The starting design is a 115-residue nanobody with no well-defined resting place on its target, a DUF4326 domain-containing protein from Candidatus Chloroploca. All structures here are computed, and every effect on binding is a prediction drawn from them rather than a measurement. Residues are numbered sequentially along each chain, not by an antibody scheme.

Target: MGQHRRITVVHQRAITAQPGDHYIGRPSPLGNPFVIGRDGTRAEVIARYRTWLQTHVAAGPGNRVYDELQRLRARAHQHPLRLVCWCAPLPCHGDVIAEVLRDGMPGSK

Starting design: QVQLQESGGGLVQPGGSLRLSCAASGSISSFNAMGWYRQPPGKQREWVATIYSGGFLEYADSVKGRFAISRDNAKNTVYLQMNDLKPEDTAVYYCNAFRNLRASWGQGTQVTVSS

In silico complex, binder last:
Amino acid sequence: MGQHRRITVVHQRAITAQPGDHYIGRPSPLGNPFVIGRDGTRAEVIARYRTWLQTHVAAGPGNRVYDELQRLRARAHQHPLRLVCWCAPLPCHGDVIAEVLRDGMPGSK
Amino acid sequence: QVQLQESGGGLVQPGGSLRLSCAASGSISSFNAMGWYRQPPGKQREWVATIYSGGFLEYADSVKGRFAISRDNAKNTVYLQMNDLKPEDTAVYYCNAFRNLRASWGQGTQVTVSS
Repeated sequence: MGQHRRITVVHQRAITAQPGDHYIGRPSPLGNPFVIGRDGTRAEVIARYRTWLQTHVAAGPGNRVYDELQRLRARAHQHPLRLVCWCAPLPCHGDVIAEVLRDGMPGSK
Repeated sequence: QVQLQESGGGLVQPGGSLRLSCAASGSISSFNAMGWYRQPPGKQREWVATIYSGGFLEYADSVKGRFAISRDNAKNTVYLQMNDLKPEDTAVYYCNAFRNLRASWGQGTQVTVSS
């Protein structure tokens, strides 16, 4: 059985930093611009982030969100990937990023 | 599918202002997000601004403080107010709308900033 890629979301404080860890909090290109409370419940914020991420992916190359996702996707083909945030293990924007990386960019079906 | 039509483009001098409109064929309250992108001559299309269904606004760094996105649900129209225009703002400006994992795009309106 060949090795398959694994994408996990981990809390900044729960890890010792490793080469290949990717910070996804602010101010990185994939940081969540929506705030729980101000912009809705946790579930509503995650849904807004999904829309935000998908709109930038649909715009294609040349925007920082798409370009960062493409870099992460290329690395995930070769290594397990840890997405580092301040919110895990609670549901967060990192779960949306992982979903997009596993399913692919537009046309993933 | 919604049809989107941009208008309000034109020729303007540096420091001038324009207001772009994007009229939708259906209710804009049904979209998760609507926004503006632009394609400068010889370059890839780039994001400008987005308004989300909850009213949250986001701008590219290059336009913050100069551009303002807004919407009028009664008119099914999204606007981009562009102030303090610069030659590097010259582009075809596209409106888009996003729902159900799909983007709909308008045909674009030309903005030219030149002395």

Trial 1 gives the binder p.Ala33Leu in CDR1, p.Phe56Pro in CDR2 and p.Phe98Tyr in CDR3, and it is predicted to underperform the starting design. Neither version settles on the target, so no contacts explain the difference. The starting sequence remains the working design.

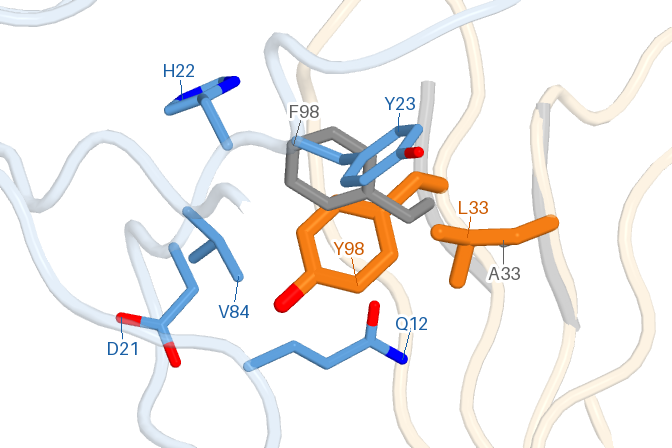
Swaps p.Phe98Tyr and p.Ala33Leu near target Gln12, Asp21, His22 and Tyr23, with the old binder laid onto the new pose, old side chains gray, new ones orange and target residues blue. Each close-up shows one of several predicted models, with close polar atoms joined by dashes; the description keeps to bonds found in a majority of the models.

In trial 2, with p.Asn32Gln in CDR1 and p.Leu101Val in CDR3, the modeled complex is about as stable as before. Both swaps change size while preserving chemical character, and the binder's placement stays uncertain. Neither is kept.

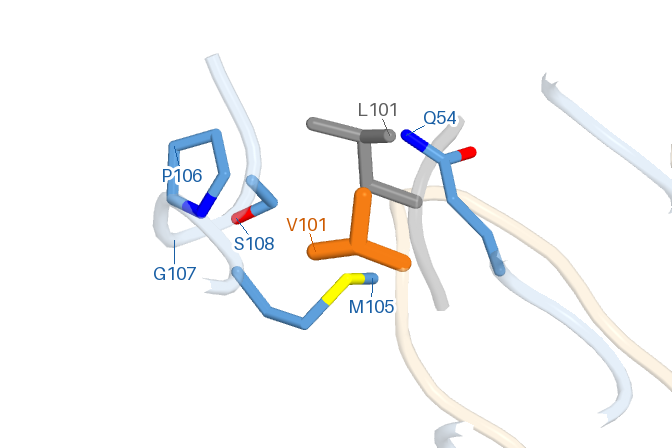
Swap p.Leu101Val near target Gln54, Met105, Pro106 and Gly107.

Trial 3 introduces p.Asn32Glu alone, which seems favorable to predicted binding. The binder now takes a definite position, with its Glu32 against Thr51 in a target helix. The longer side chain may help it reach, but Gln is similarly long and brought no gain alongside Val101, so charge may matter too, although no salt bridge appears. Glu32 joins the working design.

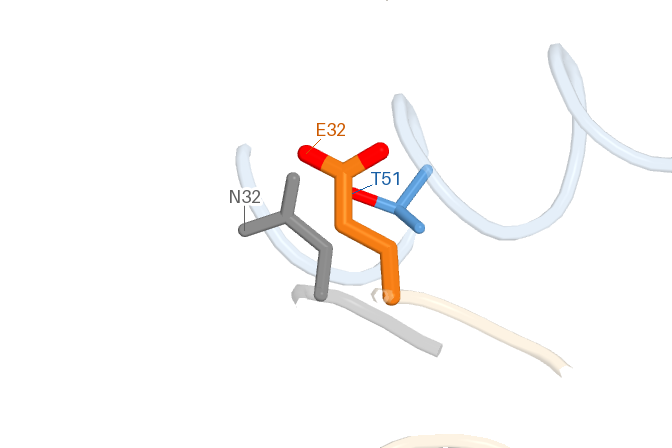
Swap p.Asn32Glu beside target Thr51.

With p.Thr50Ser in CDR2 and p.Leu101Asn and p.Ala103Ser in CDR3, the binder of trial 4 is expected to bind less tightly. Beforehand, its Leu101 rests on target Gln54, Ala103 grazes target Ala58, and Thr50 makes no lasting contact. Afterward, the model cannot place the binder reliably. The loss cannot be assigned to any one swap, and the set is dropped.

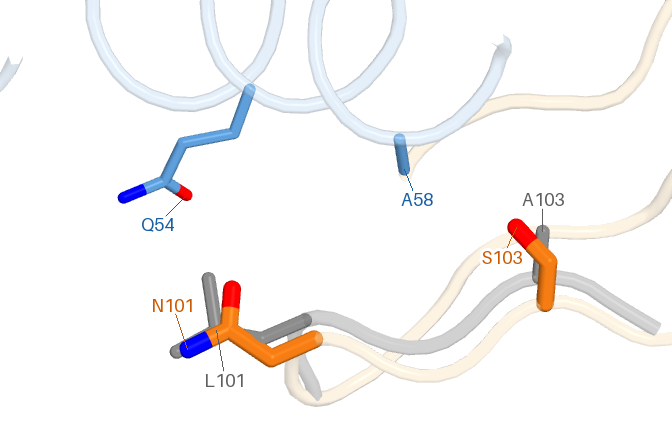
Swaps p.Leu101Asn and p.Ala103Ser laid onto the earlier pose, near target Gln54 and Ala58.

Trial 5 combines p.Thr50Ser, p.Phe98Ile and p.Leu101Asn, and is predicted to outperform the working design by a wide margin. The binder shifts on the target. Where its Phe98 lay on target Gln54, Thr55 and Ala58, the smaller Ile98 lies on Thr51, Gln54 and Thr55. Binder residue 101 trades packing on target Gln54 for a hydrogen bond from its own backbone, and binder Ser50 brushes Thr55.

The framework also engages: Tyr37 hydrogen-bonds to the backbone of target Thr55 and packs against Ala58, while Arg45 bonds to the Ala58 backbone. In exchange, binder Phe56 stops packing on target Pro33, and binder Glu58 on target Trp52. Ile98 may make room for this seating, but the variant differs from trial 4 at both 98 and 103, so its role is not isolated. All three swaps carry forward.

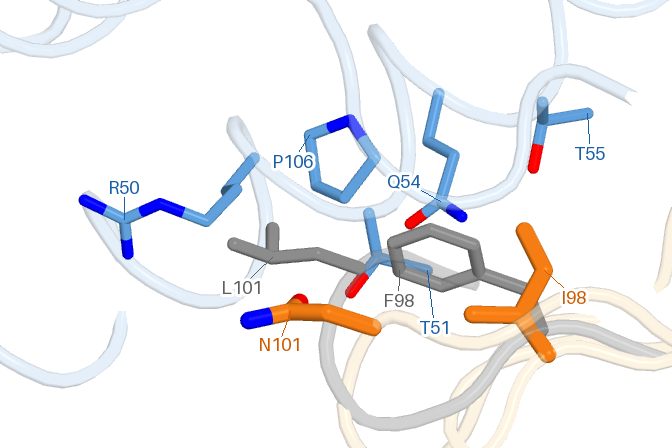
Swaps p.Phe98Ile and p.Leu101Asn near target Arg50, Thr51, Gln54 and Thr55, with the old binder laid onto the new pose.

In trial 6, owing to p.Ala103Pro, the modeled complex weakens sharply. Binder Ala103 only skims target Gly107, yet with Pro the binder has no settled position. Proline restricts the backbone and removes its amide hydrogen, so the likely cause is a distorted CDR3 rather than the loss of so light a contact. Ala103 stays.

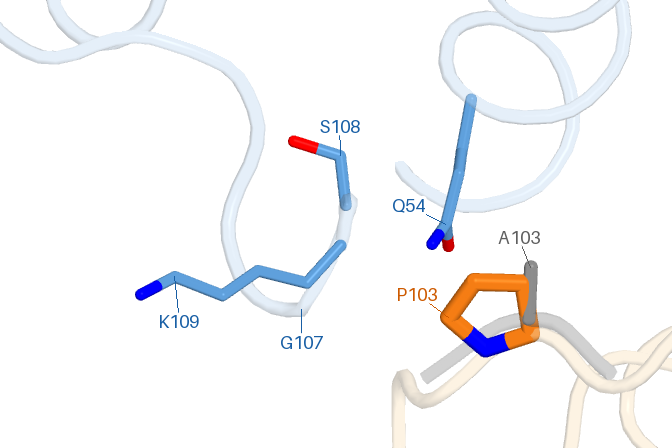
Swap p.Ala103Pro near target Gln54, Gly107, Ser108 and Lys109.

Trial 7 makes p.Asn101Val, which seems strongly unfavorable to predicted binding. Binder Asn101 bonds to target Gln54 through its backbone, which Val could also do in principle, but the pose becomes uncertain. Asn tolerates turn geometries that the branched Val resists, so it may shape the loop for that bond. Val101 passed unremarkably in trial 2, but there was no defined interface to lose then. Asn101 is retained.

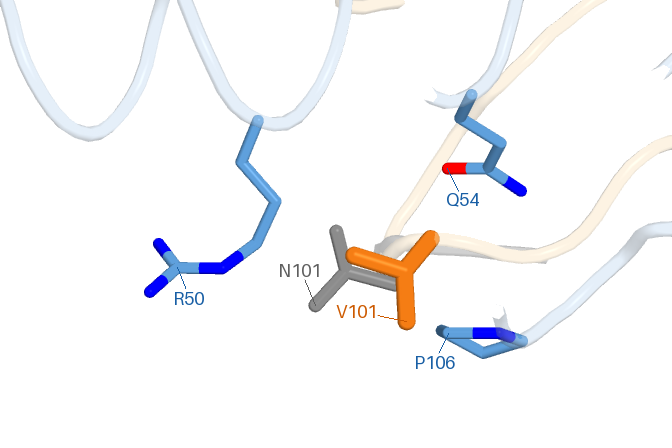
Swap p.Asn101Val laid onto the earlier pose, near target Arg50, Gln54 and Pro106.

With p.Gly54Gln in CDR2, the binder of trial 8 is expected to bind far less tightly. Its Gly54 lightly touches target Arg48, and the variant finds no dependable placement. A side chain here may crowd the arginine or disfavor a turn that glycine allows. The working design keeps Gly54.

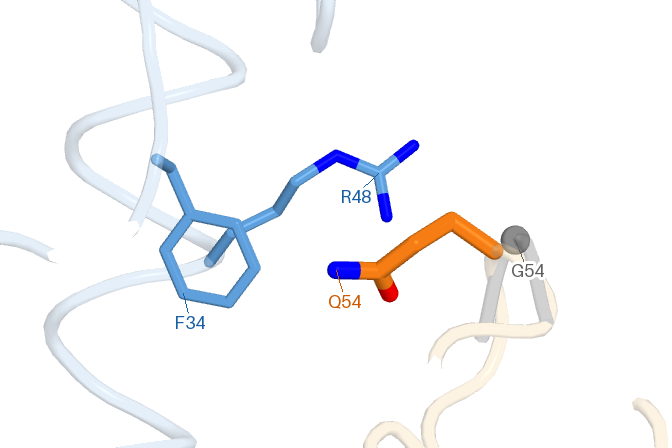
Swap p.Gly54Gln laid onto the earlier pose, near target Phe34 and Arg48.

Trial 9 carries p.Tyr52Met, p.Phe56Leu and p.Ile98Val, and falls far short of the working design in predicted binding. Binder Tyr52 covers target Thr51, Trp52 and Thr55, binder Phe56 meets target Phe34, and binder Ile98 rests on the helix. The swaps remove two aromatic rings and shorten residue 98, and no clear pose remains. Too much packing surface is probably lost at once, and the set is discarded.

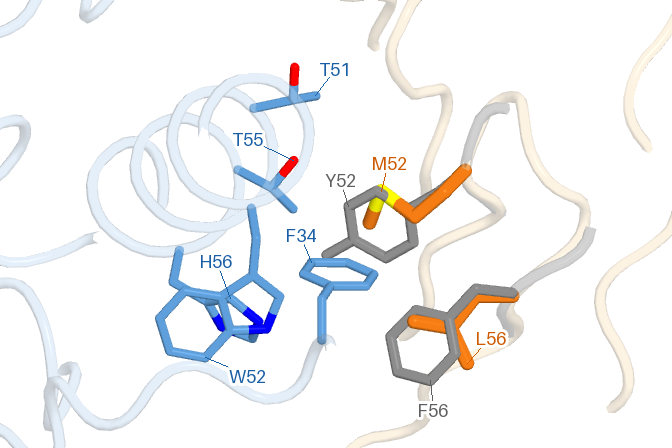
Swaps p.Tyr52Met and p.Phe56Leu laid onto the earlier pose, near target Phe34, Thr51, Trp52 and Thr55.

In trial 10, through p.Phe56Met and p.Ala103Gln, the modeled complex strengthens. Binder Met56 packs against target Phe34 as the ring did, so this contact does not require an aromatic residue. Binder Gln103 reaches the backbone of target Gln54 with a hydrogen bond that the methyl of Ala cannot make. Binder Ser53 also gains a side-chain bond to target Arg48. The swaps share the credit, and both enter the working design.

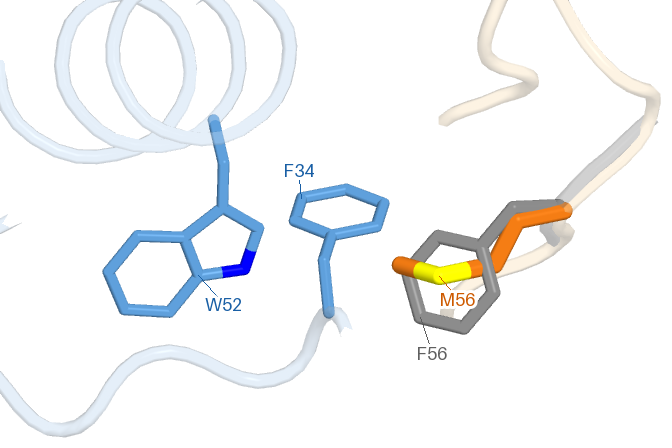
Swap p.Phe56Met beside target Phe34 and Trp52.

Trial 11 brings p.Glu32Ile, p.Tyr52Trp and p.Ile98Leu, which together seem highly unfavorable to predicted binding. All three original binder residues touch target Thr51, and after the swaps the binder cannot be placed with confidence. Losing a charge, enlarging a ring and moving a branch point may overtax a close fit around that threonine. None is adopted.

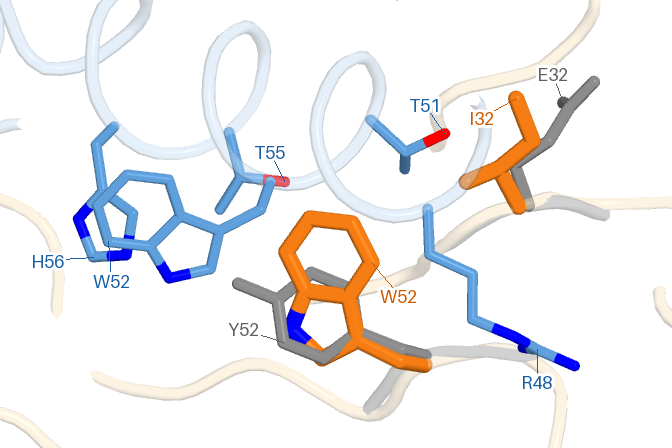
Swaps p.Tyr52Trp and p.Glu32Ile laid onto the earlier pose, near target Arg48, Thr51, Trp52 and Thr55.

With p.Ser53Gln in CDR2, the binder of trial 12 is expected to bind about as tightly. Its Ser53 bonds to target Arg48 through both backbone and side chain, whereas Gln53 keeps just the backbone bond. The hydroxyl therefore appears to add little, perhaps because water serves the arginine equally well. With nothing gained, Ser53 stays.

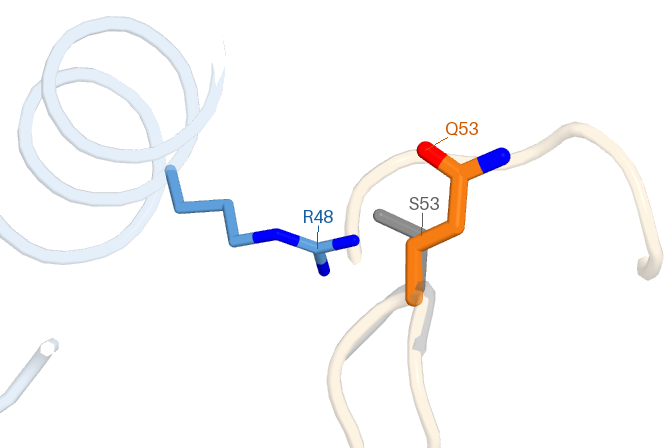
Swap p.Ser53Gln beside target Arg48.

Trial 13, carrying p.Glu32Asp, p.Ser50Pro and p.Tyr52His, is predicted to underperform the working design. Binder Asp32 still meets target Thr51, and Pro50 packs against Thr55, but the smaller His52 covers only target Trp52, giving up Thr51 and Thr55. Binder Glu58 loses its hydrogen bond to target His56, and Gln103 its bond to the target Gln54 backbone. New packing of binder Ile98 on target Thr55 and Asn101 on Pro106 apparently does not compensate. The swaps are set aside.

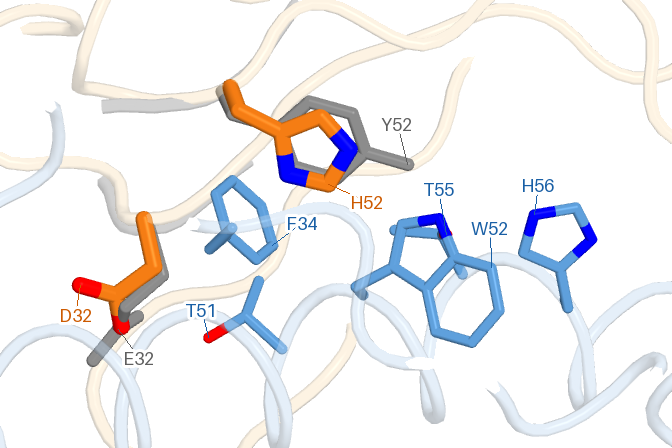
Swaps p.Tyr52His and p.Glu32Asp near target Phe34, Thr51, Trp52, Thr55 and His56.

In trial 14, owing to p.Tyr52Thr, p.Glu58Leu and p.Asn101Gln, the modeled complex weakens greatly. Thr lacks the broad ring of binder Tyr52, and Leu cannot make the hydrogen bonds of binder Glu58 to target Trp52 and His56. The binder docks differently: Thr52 bonds to target Gln12, Thr52 and Leu58 lean on Tyr23, and Gln101 engages Arg26, Val35 and Ile36. These contacts seem a poor substitute for the helical site, and the working design stands.

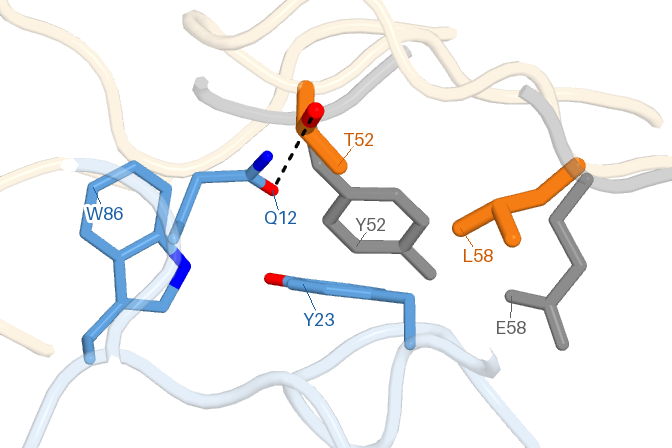
Swaps p.Tyr52Thr and p.Glu58Leu near target Gln12, Tyr23 and Trp86, with the old binder laid onto the new pose.

Trial 15 makes p.Gln103Val, which seems unfavorable to predicted binding. Short, nonpolar binder Val103 just grazes target Gln54, where Gln103 hydrogen-bonds to its backbone. This isolated swap supports a real contribution from the long amide side chain, as trial 10 suggested. Gln103 is kept.

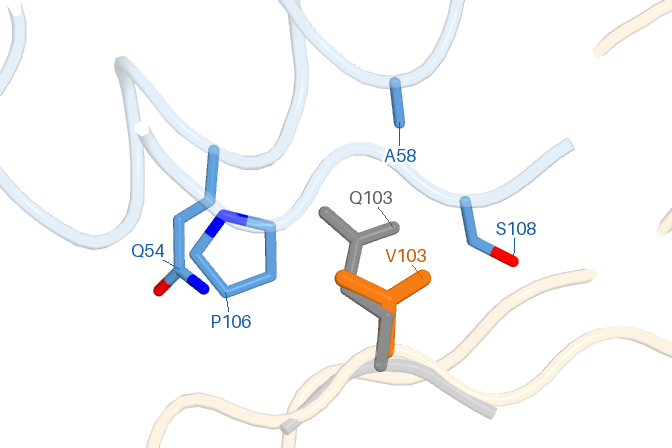
Swap p.Gln103Val near target Gln54, Ala58, Pro106 and Ser108.

With p.Ala33Gln, p.Met56Tyr and p.Asn101Ser, the binder of trial 16 is expected to bind much less tightly. Its Ala33 sits lightly against target Thr51 and Thr55, possibly with no room for Gln. The other swaps alter the residues facing target Phe34 and Gln54. With no reliable pose left, the causes cannot be separated, and nothing carries forward.

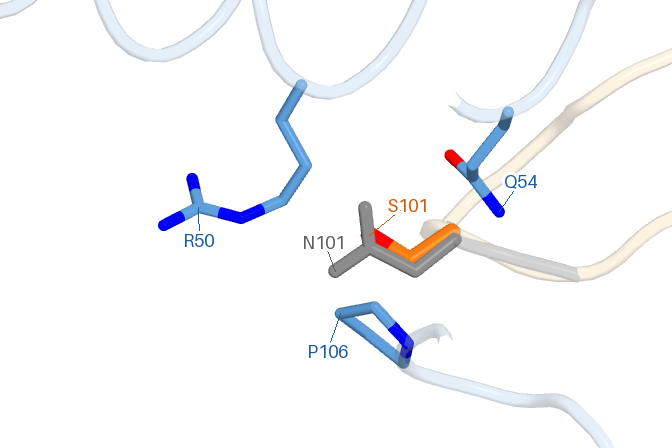
Swap p.Asn101Ser laid onto the earlier pose, near target Arg50, Gln54 and Pro106.

Trial 17 carries p.Glu58Met, p.Asn101His and p.Gln103Asp, and trails the working design badly in predicted binding. Met removes the carboxylate with which binder Glu58 bonds to target Trp52 and His56. Binder Asp103 is shorter than Gln and cannot donate a side-chain hydrogen bond to the target Gln54 backbone, while His101 may reshape the loop. Any of these could explain why the binder no longer settles, and all are dropped.

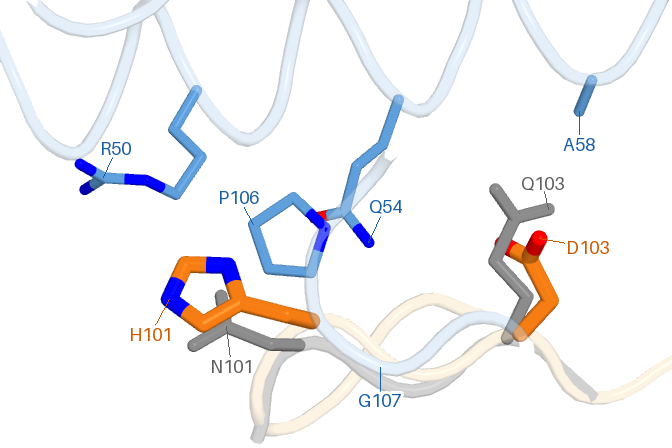
Swaps p.Asn101His and p.Gln103Asp laid onto the earlier pose, near target Arg50, Gln54, Ala58 and Pro106.

The best design overall is that of trial 10, with p.Asn32Glu, p.Thr50Ser, p.Phe56Met, p.Phe98Ile, p.Leu101Asn and p.Ala103Gln. It is predicted to bind far better than the start, through a confidently modeled interface.

Final design: QVQLQESGGGLVQPGGSLRLSCAASGSISSFEAMGWYRQPPGKQREWVASIYSGGMLEYADSVKGRFAISRDNAKNTVYLQMNDLKPEDTAVYYCNAIRNNRQSWGQGTQVTVSS

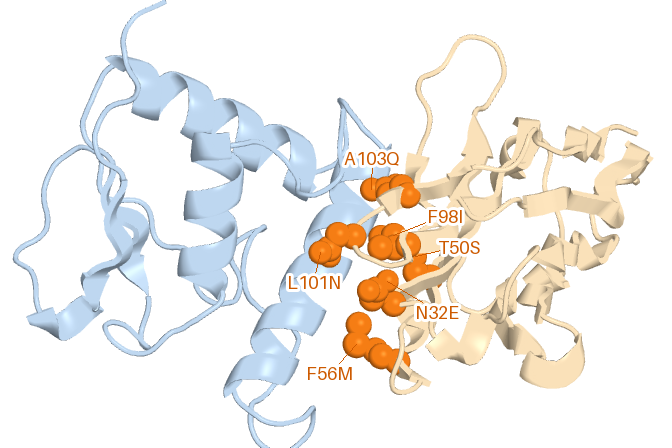
The whole final complex, with the target pale blue, the binder pale orange and side chains that differ from the start as orange spheres.

The predictions favor a binder that lies along the target's helical surface from Arg48 to Ala59. Around target Thr51 and Thr55, they favor close packing from Glu at binder position 32, Tyr at 52 and Ile at 98. Every replacement of Tyr52 fares worse, though always alongside other swaps. A flexible hydrophobic Met at binder 56 suits target Phe34, and Glu at binder 58 supplies hydrogen bonds to target Trp52 and His56. Target Gln54 is best served by Asn at binder 101, bonding through its backbone, and a long hydrogen-bond donor such as Gln at 103. The framework completes the interface, with Tyr37 and Arg45 bonding to the target backbone, Trp47 against target His56 and Trp105 against target Ala58.

Binder position 53 has some latitude, accepting Ser or Gln with its backbone bond to target Arg48 intact. Single swaps argue against replacing binder Gly54 with Gln, placing Val at 101, or placing Pro or Val at 103. Combined swaps argue, less certainly, against bulk at 33 and nonpolar residues at 58. The predictions also favor caution at lightly touching loop residues, which can matter far more than their contacts suggest.